How does a small protein grip a site where greasy side chains, exposed backbone and charged groups lie side by side? That was the problem posed by our target, 2,3-dihydro-2,3-dihydroxybenzoate dehydrogenase from Corynebacterium, for a 63-residue minibinder. All the structures were modelled, and the binding outcomes were predicted from them rather than measured.

Here is the target: MAADLHGSVRHHVVTGAAGGIGSAVVTELLSAGHTVTAADISYPRGISRVERSGPGVLHHVGLDVGDSHQVDSVVRDVWNTVGAVDSLVNGAGVIAAGPGEDATDEDWERQFSVNAFGVFAMCRALGPRMAANGGGSIVTVGSNAGTVPRSSMTAYAASKAAASSVTRSFGLELGRQHVRCNVVCPGTTRTSMIEGLGSEATLVAGQPELYKSGIPLGRIASPEDIASVVVFLSGDGARHMTLQEVVVDGGASQR

And the starting binder, our first baseline: GGKGEQNDESVNLLNIRNDILDSDLSKEEKIKYLREALKEFPYASERTKQVVIKAIEKLEAEQ

The predicted pose of the binder on its target:
């Protein structure tokens, strides 16, 4: 791996770490030798070091980012137990699919609570700490639906636009203290679980004729395609990048 | 598993549904790929699966 700073191991917090993009980010950061605190609502409460072979150090922590009291206590515990946080990746998200006319107030509230407020709560808890500790990086996983609308995603798209605005607002305020804040906006991305269905399954994700007219690069992204950009934005190669929305969708939203 | 995979698969299935519906494929091919997508995203939420099923039903009802 050529991306590491020489002699520098960093501590990254990744929310939504059990998801496809989140887990790909965790994997790439570990392979580079970093310490990763993988946060996900599906993990047990409390910080635990994960036994593994390979480079890097992995911790798990249970966290519902929509609960600001959990966020504050988990961030404090991670900072004091694992160490100062150099990088935050906001990967947590939820969706309630369907036409806008069918979306309930509860659907709206849940998507905004996790996708927008959760990003706000994490940035508020970690951003000032990073600023006081010499700087850092925040990368939020947005969506290209947050800028170019897609059917049956009304509140999700709005919540992802809000997540981008929150992230970039913190970047504006904390930039002089060397905290960079950027957003990655994926398009259609495949999952690894399809490959476990065996040889009889037809992988829609691998059908080039489906995507040739809609995606200039002719295919959907892998989680690794997204993760590589997230990790780049988190590192020193991106030291002059802040306040950006970086669309990683093979050109789909620009057609 | 778990909630992380369910949310990711739901977003991805919904995006693929939209990619199929927006494509230049024939009605019959769109129905075929929508059915295949349902099989390929077993951890997508039931709500998201129903959005795809309704798209299939709408295409089947078209003359």
């Amino acid at each position: 791996m050529a991306a590491d700073l020489h002699g520098s191991v960093r501590h990254h917090v990744v929310t939504g770490a059990a998801g496809g993009i989140g887990s790909a980010v965790v994997t790439e950061l570990l392979s580079a030798g970093h310490t990763v605190t993988a946060a996900d609502i599906s993990y047990p409460r409390g910080i635990s070091r994960v036994e593994r072979s390979g480079p890097g150090v992995l911790h798990h922590v249970g966290l519902d980012v929509g609960d600001s009291h959990q966020v504050d206590s988990v961030v404090r515990d991670v900072w004091n137990t694992v160490g100062a946080v150099d990088s935050l990746v906001n990967g947590a998200g939820v969706i309630a699919a369907g036409p806008g006319e069918d979306a309930t107030d509860e659907d709206w509230e849940r998507q905004f609570s996790v996708n927008a407020f959760g990003v706000f709560a994490m940035c508020r808890a970690l951003g000032p700490r990073m600023a006081a500790n010499g700087g850092g990086s925040i990368v939020t996983v947005g969506s290209n639906a947050g800028t170019v609308p897609r059917s049956s995603m009304t509140a999700y798209a709005a919540s992802k636009a809000a997540a981008s605005s929150v992230t970039r607002s913190f970047g504006l305020e904390l930039g002089r203290q060397h905290v960079r804040c950027n957003v990655v906006c994926p398009g259609t991305t495949r999952t690894s679980m399809i490959e476990g269905l065996g040889s009889e399954a037809t992988l829609v994700a691998g059908q080039p004729e489906l995507y040739k007219s809609g995606i200039p690069l002719g295919r959907i992204a892998s989680p690794e395609d997204i993760a590589s950009v997230v990790v780049f934005l988190s590192g020193d190669g991106a030291r002059h990048m802040t306040l950006q929305e970086v669309v990683v969708d093979g050109g789909a939203s620009q057609r | 598993g778990g909630k992380g995979e369910q949310n990711d698969e739901s977003v991805n299935l919904l995006n693929i549904r939209n990619d199929i519906l927006d494509s230049d494929l024939s009605k019959e091919e769109k129905i075929k790929y929508l059915r295949e997508a349902l099989k390929e995203f077993p951890y997508a939420s039931e709500r998201t699966k129903q959005v795809v099923i309704k798209a299939i039903e709408k295409l089947e009802a078209e003359q």

## Variant 1

The E5Q/N12T/R47L form was predicted to perform far better than the baseline. On binder helix 3, L47 kept arginine's packing against target A96 and A97 but gave up a backbone hydrogen bond and the salt bridge to D107. On helix 1, T12 preserved a hydrogen bond to the target's T189 backbone, while Q5 only grazed target M193. These contacts did not readily explain the gain. All three mutations were carried forward.

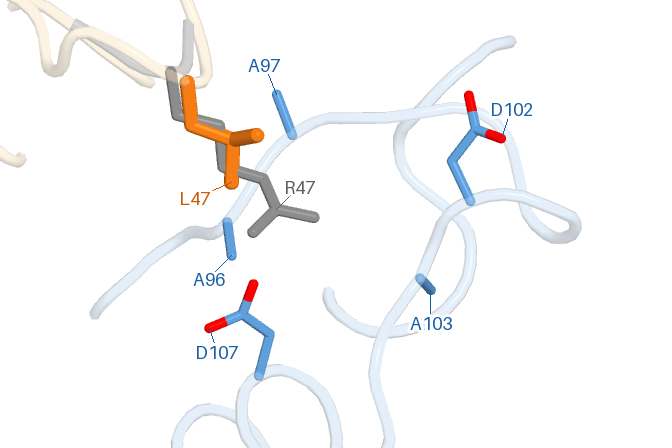
R47L near target A96, A97 and D107, with the old side chain gray, the new one orange and target residues blue. Here and below, any dashes link polar atoms that lie close in one sampled model; the text goes by what most predictions agree on, which may be fewer bonds.

## Variant 2

N7Y/N15F/R17M was predicted to make a better binder. Where N7 had rested on target V94, Y7 also reached G93, I95 and Y156, hydrogen-bonding to the last. F15 extended its position's packing from target T188 to M153 and G187, and added a backbone hydrogen bond to R150. M17 made no lasting contact. The two rings plausibly filled space that asparagine had left open, though neither was tested alone. This became the baseline.

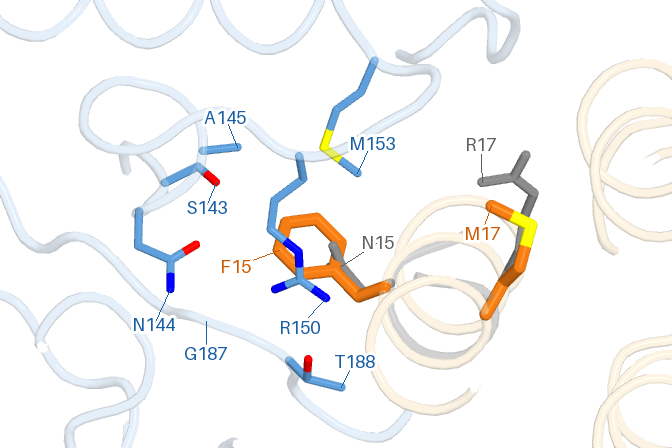
N15F/R17M, with target R150, M153, G187 and T188.

## Variant 3

With Y7S/I16Q/Y33L, modelled binding weakened sharply. Serine seemed too short to replace tyrosine's packing and its hydrogen bond to target Y156. On helix 2, L33 traded target E209 and L210 for Q207, while on helix 1, Q16 shifted from target A205 to V204. The baseline stood.

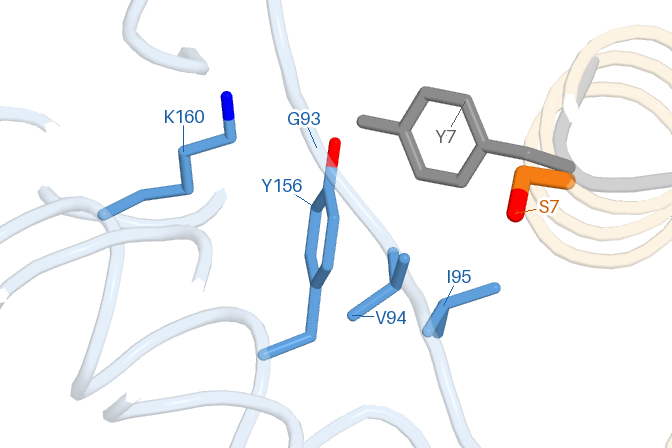
Y7S beside target G93, V94, I95 and Y156.

## Variant 4

Put simply, F15M/F41L/L47F made the binder stick far less tightly in the prediction. M15 kept phenylalanine's partners, but loop residue L41 barely reached target T191, and F47 lost target A96. The cost may have come from those looser contacts, the missing ring at 15, or both.

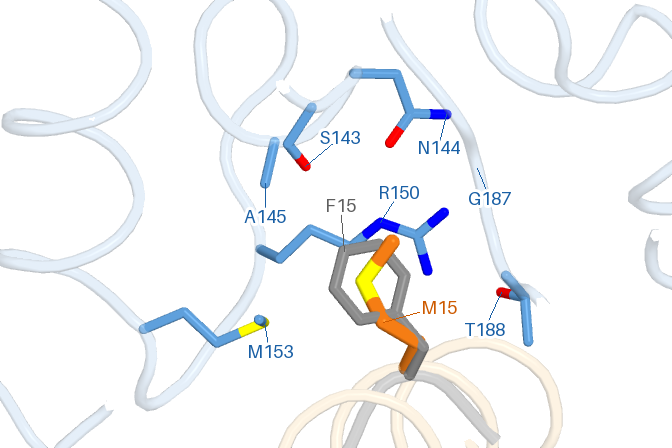
F15M among target R150, M153, G187 and T188.

## Variant 5

The bottom line on T12I/F15Q/I16T was much poorer predicted binding. I12 packed against target T189 and R190 but lost threonine's hydrogen bond, and T16 let go of target A205. Q15 gained hydrogen bonds to target N144 and R150 while losing G187. The new polar contacts apparently could not cover the losses.

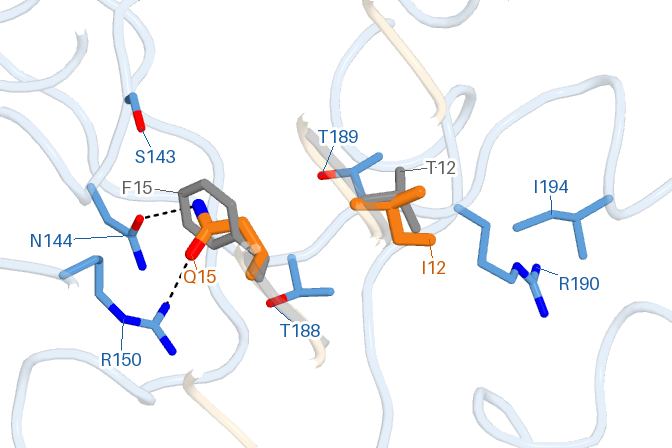
T12I/F15Q near target N144, R150, T189 and R190.

## Variant 6

When D19S/D22E/K54L entered the baseline, computed binding declined steeply. Binder D19 had formed a salt bridge with target R150 and a hydrogen bond with T188, and serine made neither. E22 only brushed that arginine, and position 54 stayed off the interface, so I would suspect the lost carboxylate at 19.

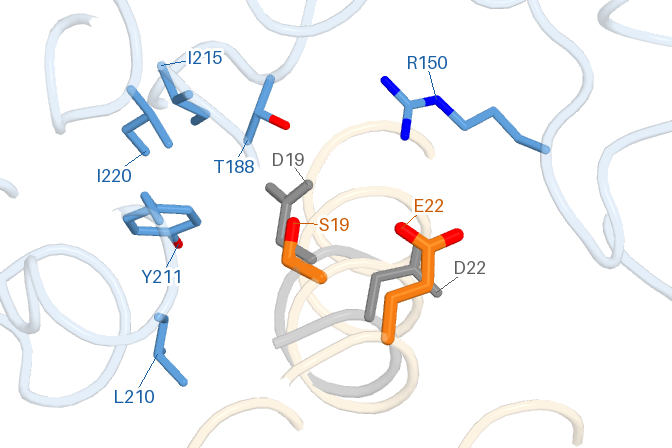
D19S/D22E near target R150, T188 and Y211.

## Variant 7

The Y7S/N18K/L47Y form was predicted to perform far worse, and it could not be placed reliably on the target. We know only what was at stake: Y7's ring contacts, L47's packing on target A96, and N18's hydrogen bond to the target's S151 backbone. A lysine near target R150 may also have been repelled.

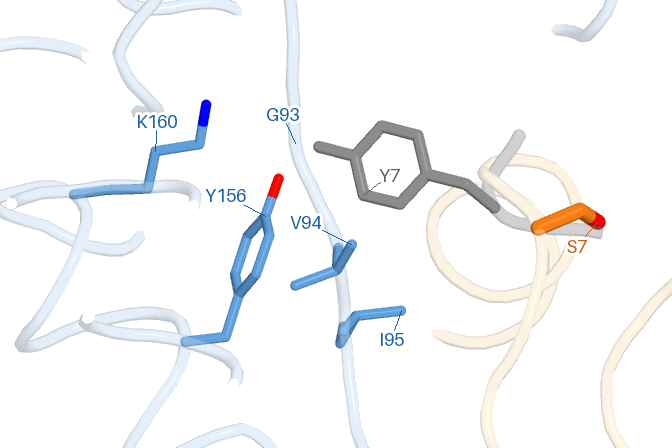
Y7S, laid onto the earlier design's pose, beside target V94, I95 and Y156.

## Variant 8

F15M/S23E/L25M was predicted to leave a much poorer binder. In the binder's loop, E23 gained hydrogen bonds to target S213 and the G214 backbone, while M25 kept target L210 but lost E209. M15 no longer touched target G187. Perhaps flexible methionine filled that space less well than a ring, though its effect was not isolated.

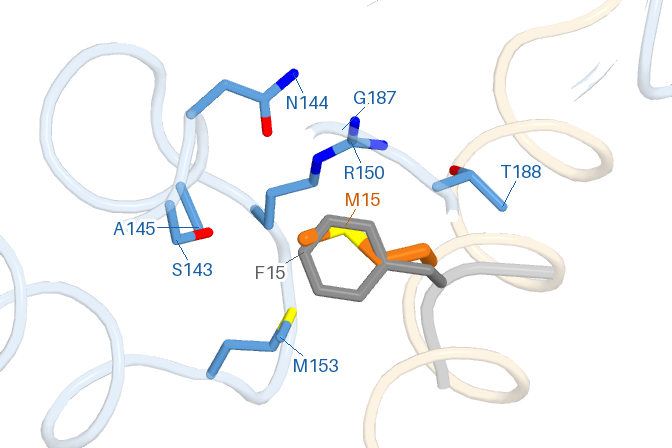
F15M with target M153, G187 and T188.

## Variant 9

With D24F/L25W/E40Y, the expected grip on the target weakened. On helix 2, E40 had hydrogen-bonded to the target's V204 backbone; tyrosine lost that bond and lay against S199, T202 and L203. F24 found no steady partner, and W25 retained only target L210. Extra aromatic bulk seemed to buy little here.

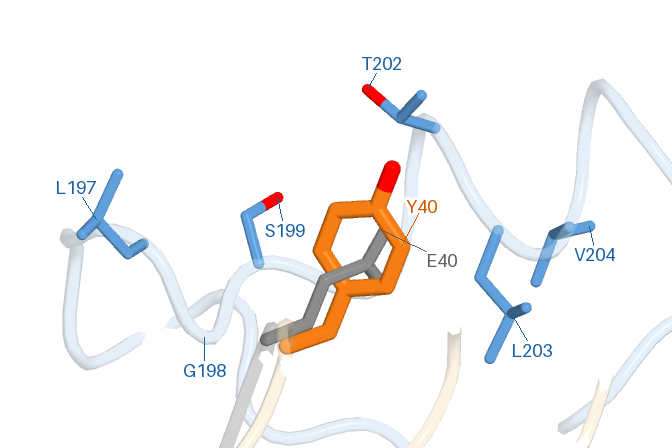
E40Y near target S199, T202, L203 and V204.

## Variant 10

In short, Y7N/N18K/D19V was predicted to make the binder stick far less tightly. No trustworthy pose emerged. The mutations removed the helix 1 side chains that had bonded to target Y156, S151 and R150, which plausibly left that helix poorly anchored.

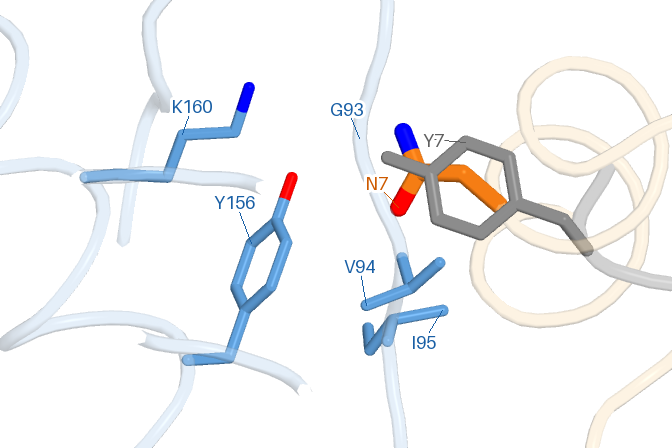
Y7N beside target G93, V94, I95 and Y156.

## Variant 11

For L14Q/I16N/A37L, the verdict was much poorer predicted binding, with the pose uncertain. In the baseline, L14 had nestled against target A97, S152 and M153, I16 against target A205, and A37 against target V204. Polar amides may have suited the first two spots badly, and leucine may have crowded the third.

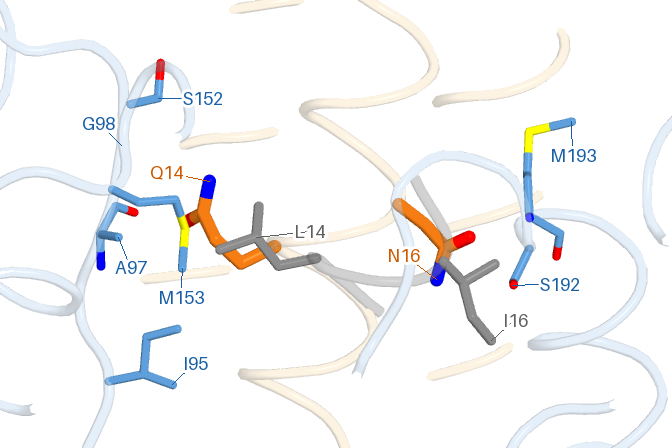
L14Q/I16N, with target A97, S152 and M153.

## Variant 12

When L14H/E40Y/T48L was introduced, modelled binding fell sharply. H14 kept leucine's partners and added a hydrogen bond to the target's S152 backbone, and L48 settled onto target A97. However, Y40 left target L203 and V204 for E200 and A201, and binder Y7 and V11 both lost target Y156. Those losses may have outweighed the gains.

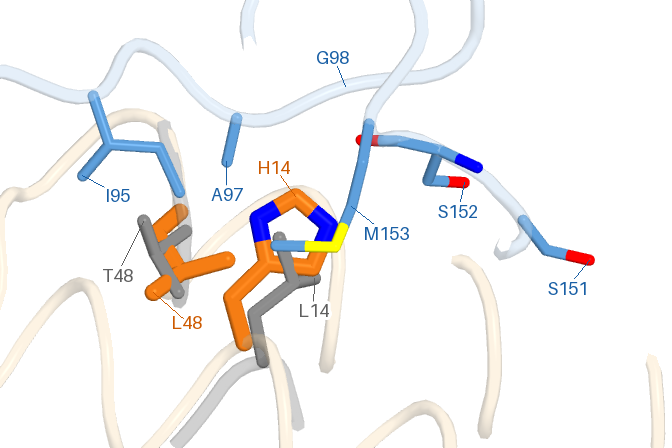
L14H/T48L near target I95, A97, S152 and M153.

## Variant 13

The D24E/A37I/F41D form performed far worse in the prediction and gave no dependable pose. Binder D24 had hardly met the target, whereas A37 and F41 had rested on target V204 and T191, respectively. Bulk at 37 or a charge replacing the ring at 41 therefore seemed the likelier cause.

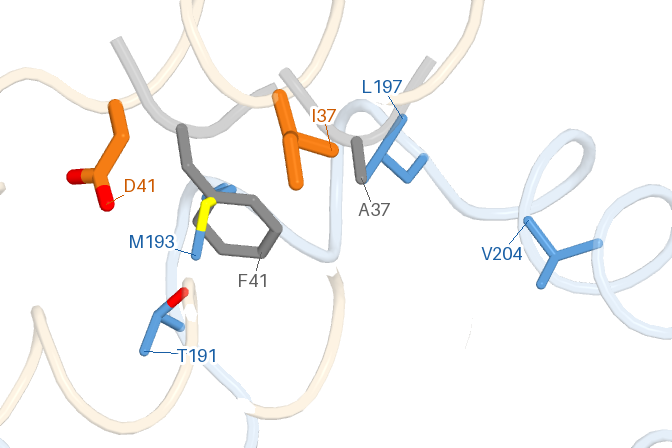
A37I/F41D near target T191, M193 and V204.

## Variant 14

D19V/L25R/L47F was expected to yield a much poorer binder, and its placement remained unresolved. Valine could not supply D19's salt bridge to target R150, a plausible cost. The leucines that had touched target E209, L210 and A96 were also replaced, so the blame could not be divided.

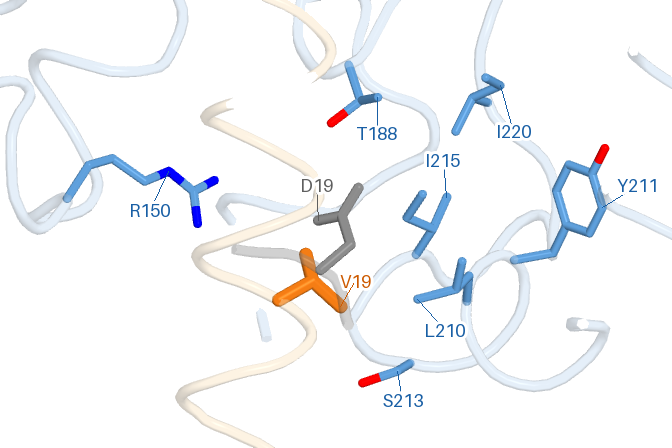
D19V beside target R150, T188 and Y211.

## Variant 15

With T12N/F15N/I20V applied, predicted binding weakened greatly. N12 still bonded to the target's T189 backbone, and V20 still touched target L210. N15 gained a hydrogen bond to target R150 but surrendered M153 and G187, suggesting again that polar contacts were a poor exchange for the ring.

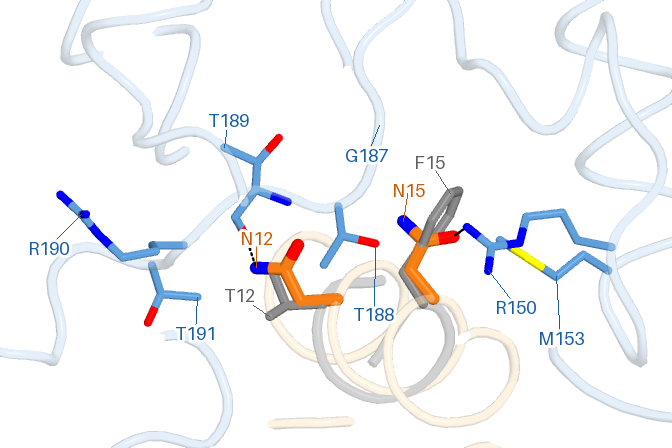
T12N/F15N near target R150, M153, G187 and T189.

## Variant 16

Simply put, F15Y/L25F/Y33D made the modelled binder hold on far less tightly. Y15 kept the ring's packing and added hydrogen bonds to target S143 and N144. But F25 lost steady contact, and D33 lost tyrosine's hydrogen bond to target E209 while bringing a like charge near it. We therefore cannot judge Y15 on its own.

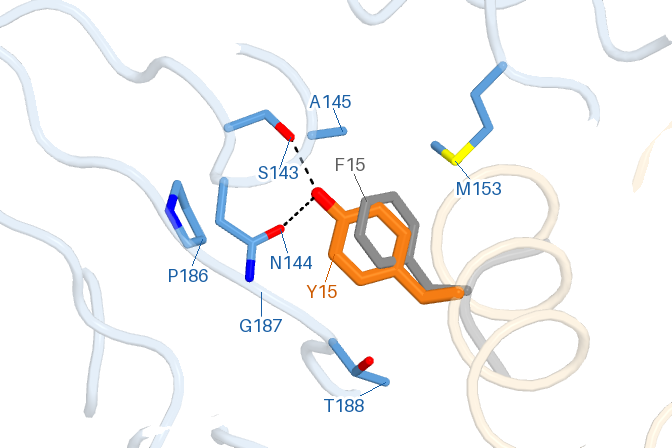
F15Y among target S143, N144, M153 and G187.

## What this target wants

The best design was variant 2, carrying E5Q/N7Y/N12T/N15F/R17M/R47L; no later mutation was kept. It was predicted to bind far better than the start, with a confidently modelled interface.

Its sequence: GGKGQQYDESVTLLFIMNDILDSDLSKEEKIKYLREALKEFPYASELTKQVVIKAIEKLEAEQ

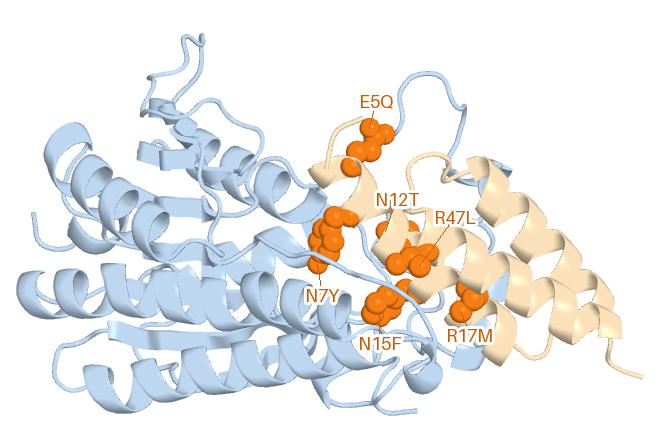
The final complex, with the target pale blue, the binder pale orange and side chains that differ from the start as orange spheres.

Since mutations always came in groups, our lessons about single positions are inferences. The predictions favored an interface carried by binder helix 1: tyrosine at 7 against target G93 to I95 and Y156, phenylalanine at 15 against target M153, G187 and T188, and aliphatic side chains at 11, 14, 16 and 20. Among these, binder D8, T12 and N18 hydrogen-bonded to target backbone, and D19 paired with target R150.

Around that helix, the favored design set L25 and Y33 against target E209 and L210, small A37 and hydrogen-bonding E40 against target V204, F41 against target T191, and L47 against target A96. The predictions disfavored combinations that removed the rings at 7 or 15, took away the charge at 19, or added bulk at 25, 37, 40 or 47. Extra hydrogen bonds did not rescue variants that gave up established packing.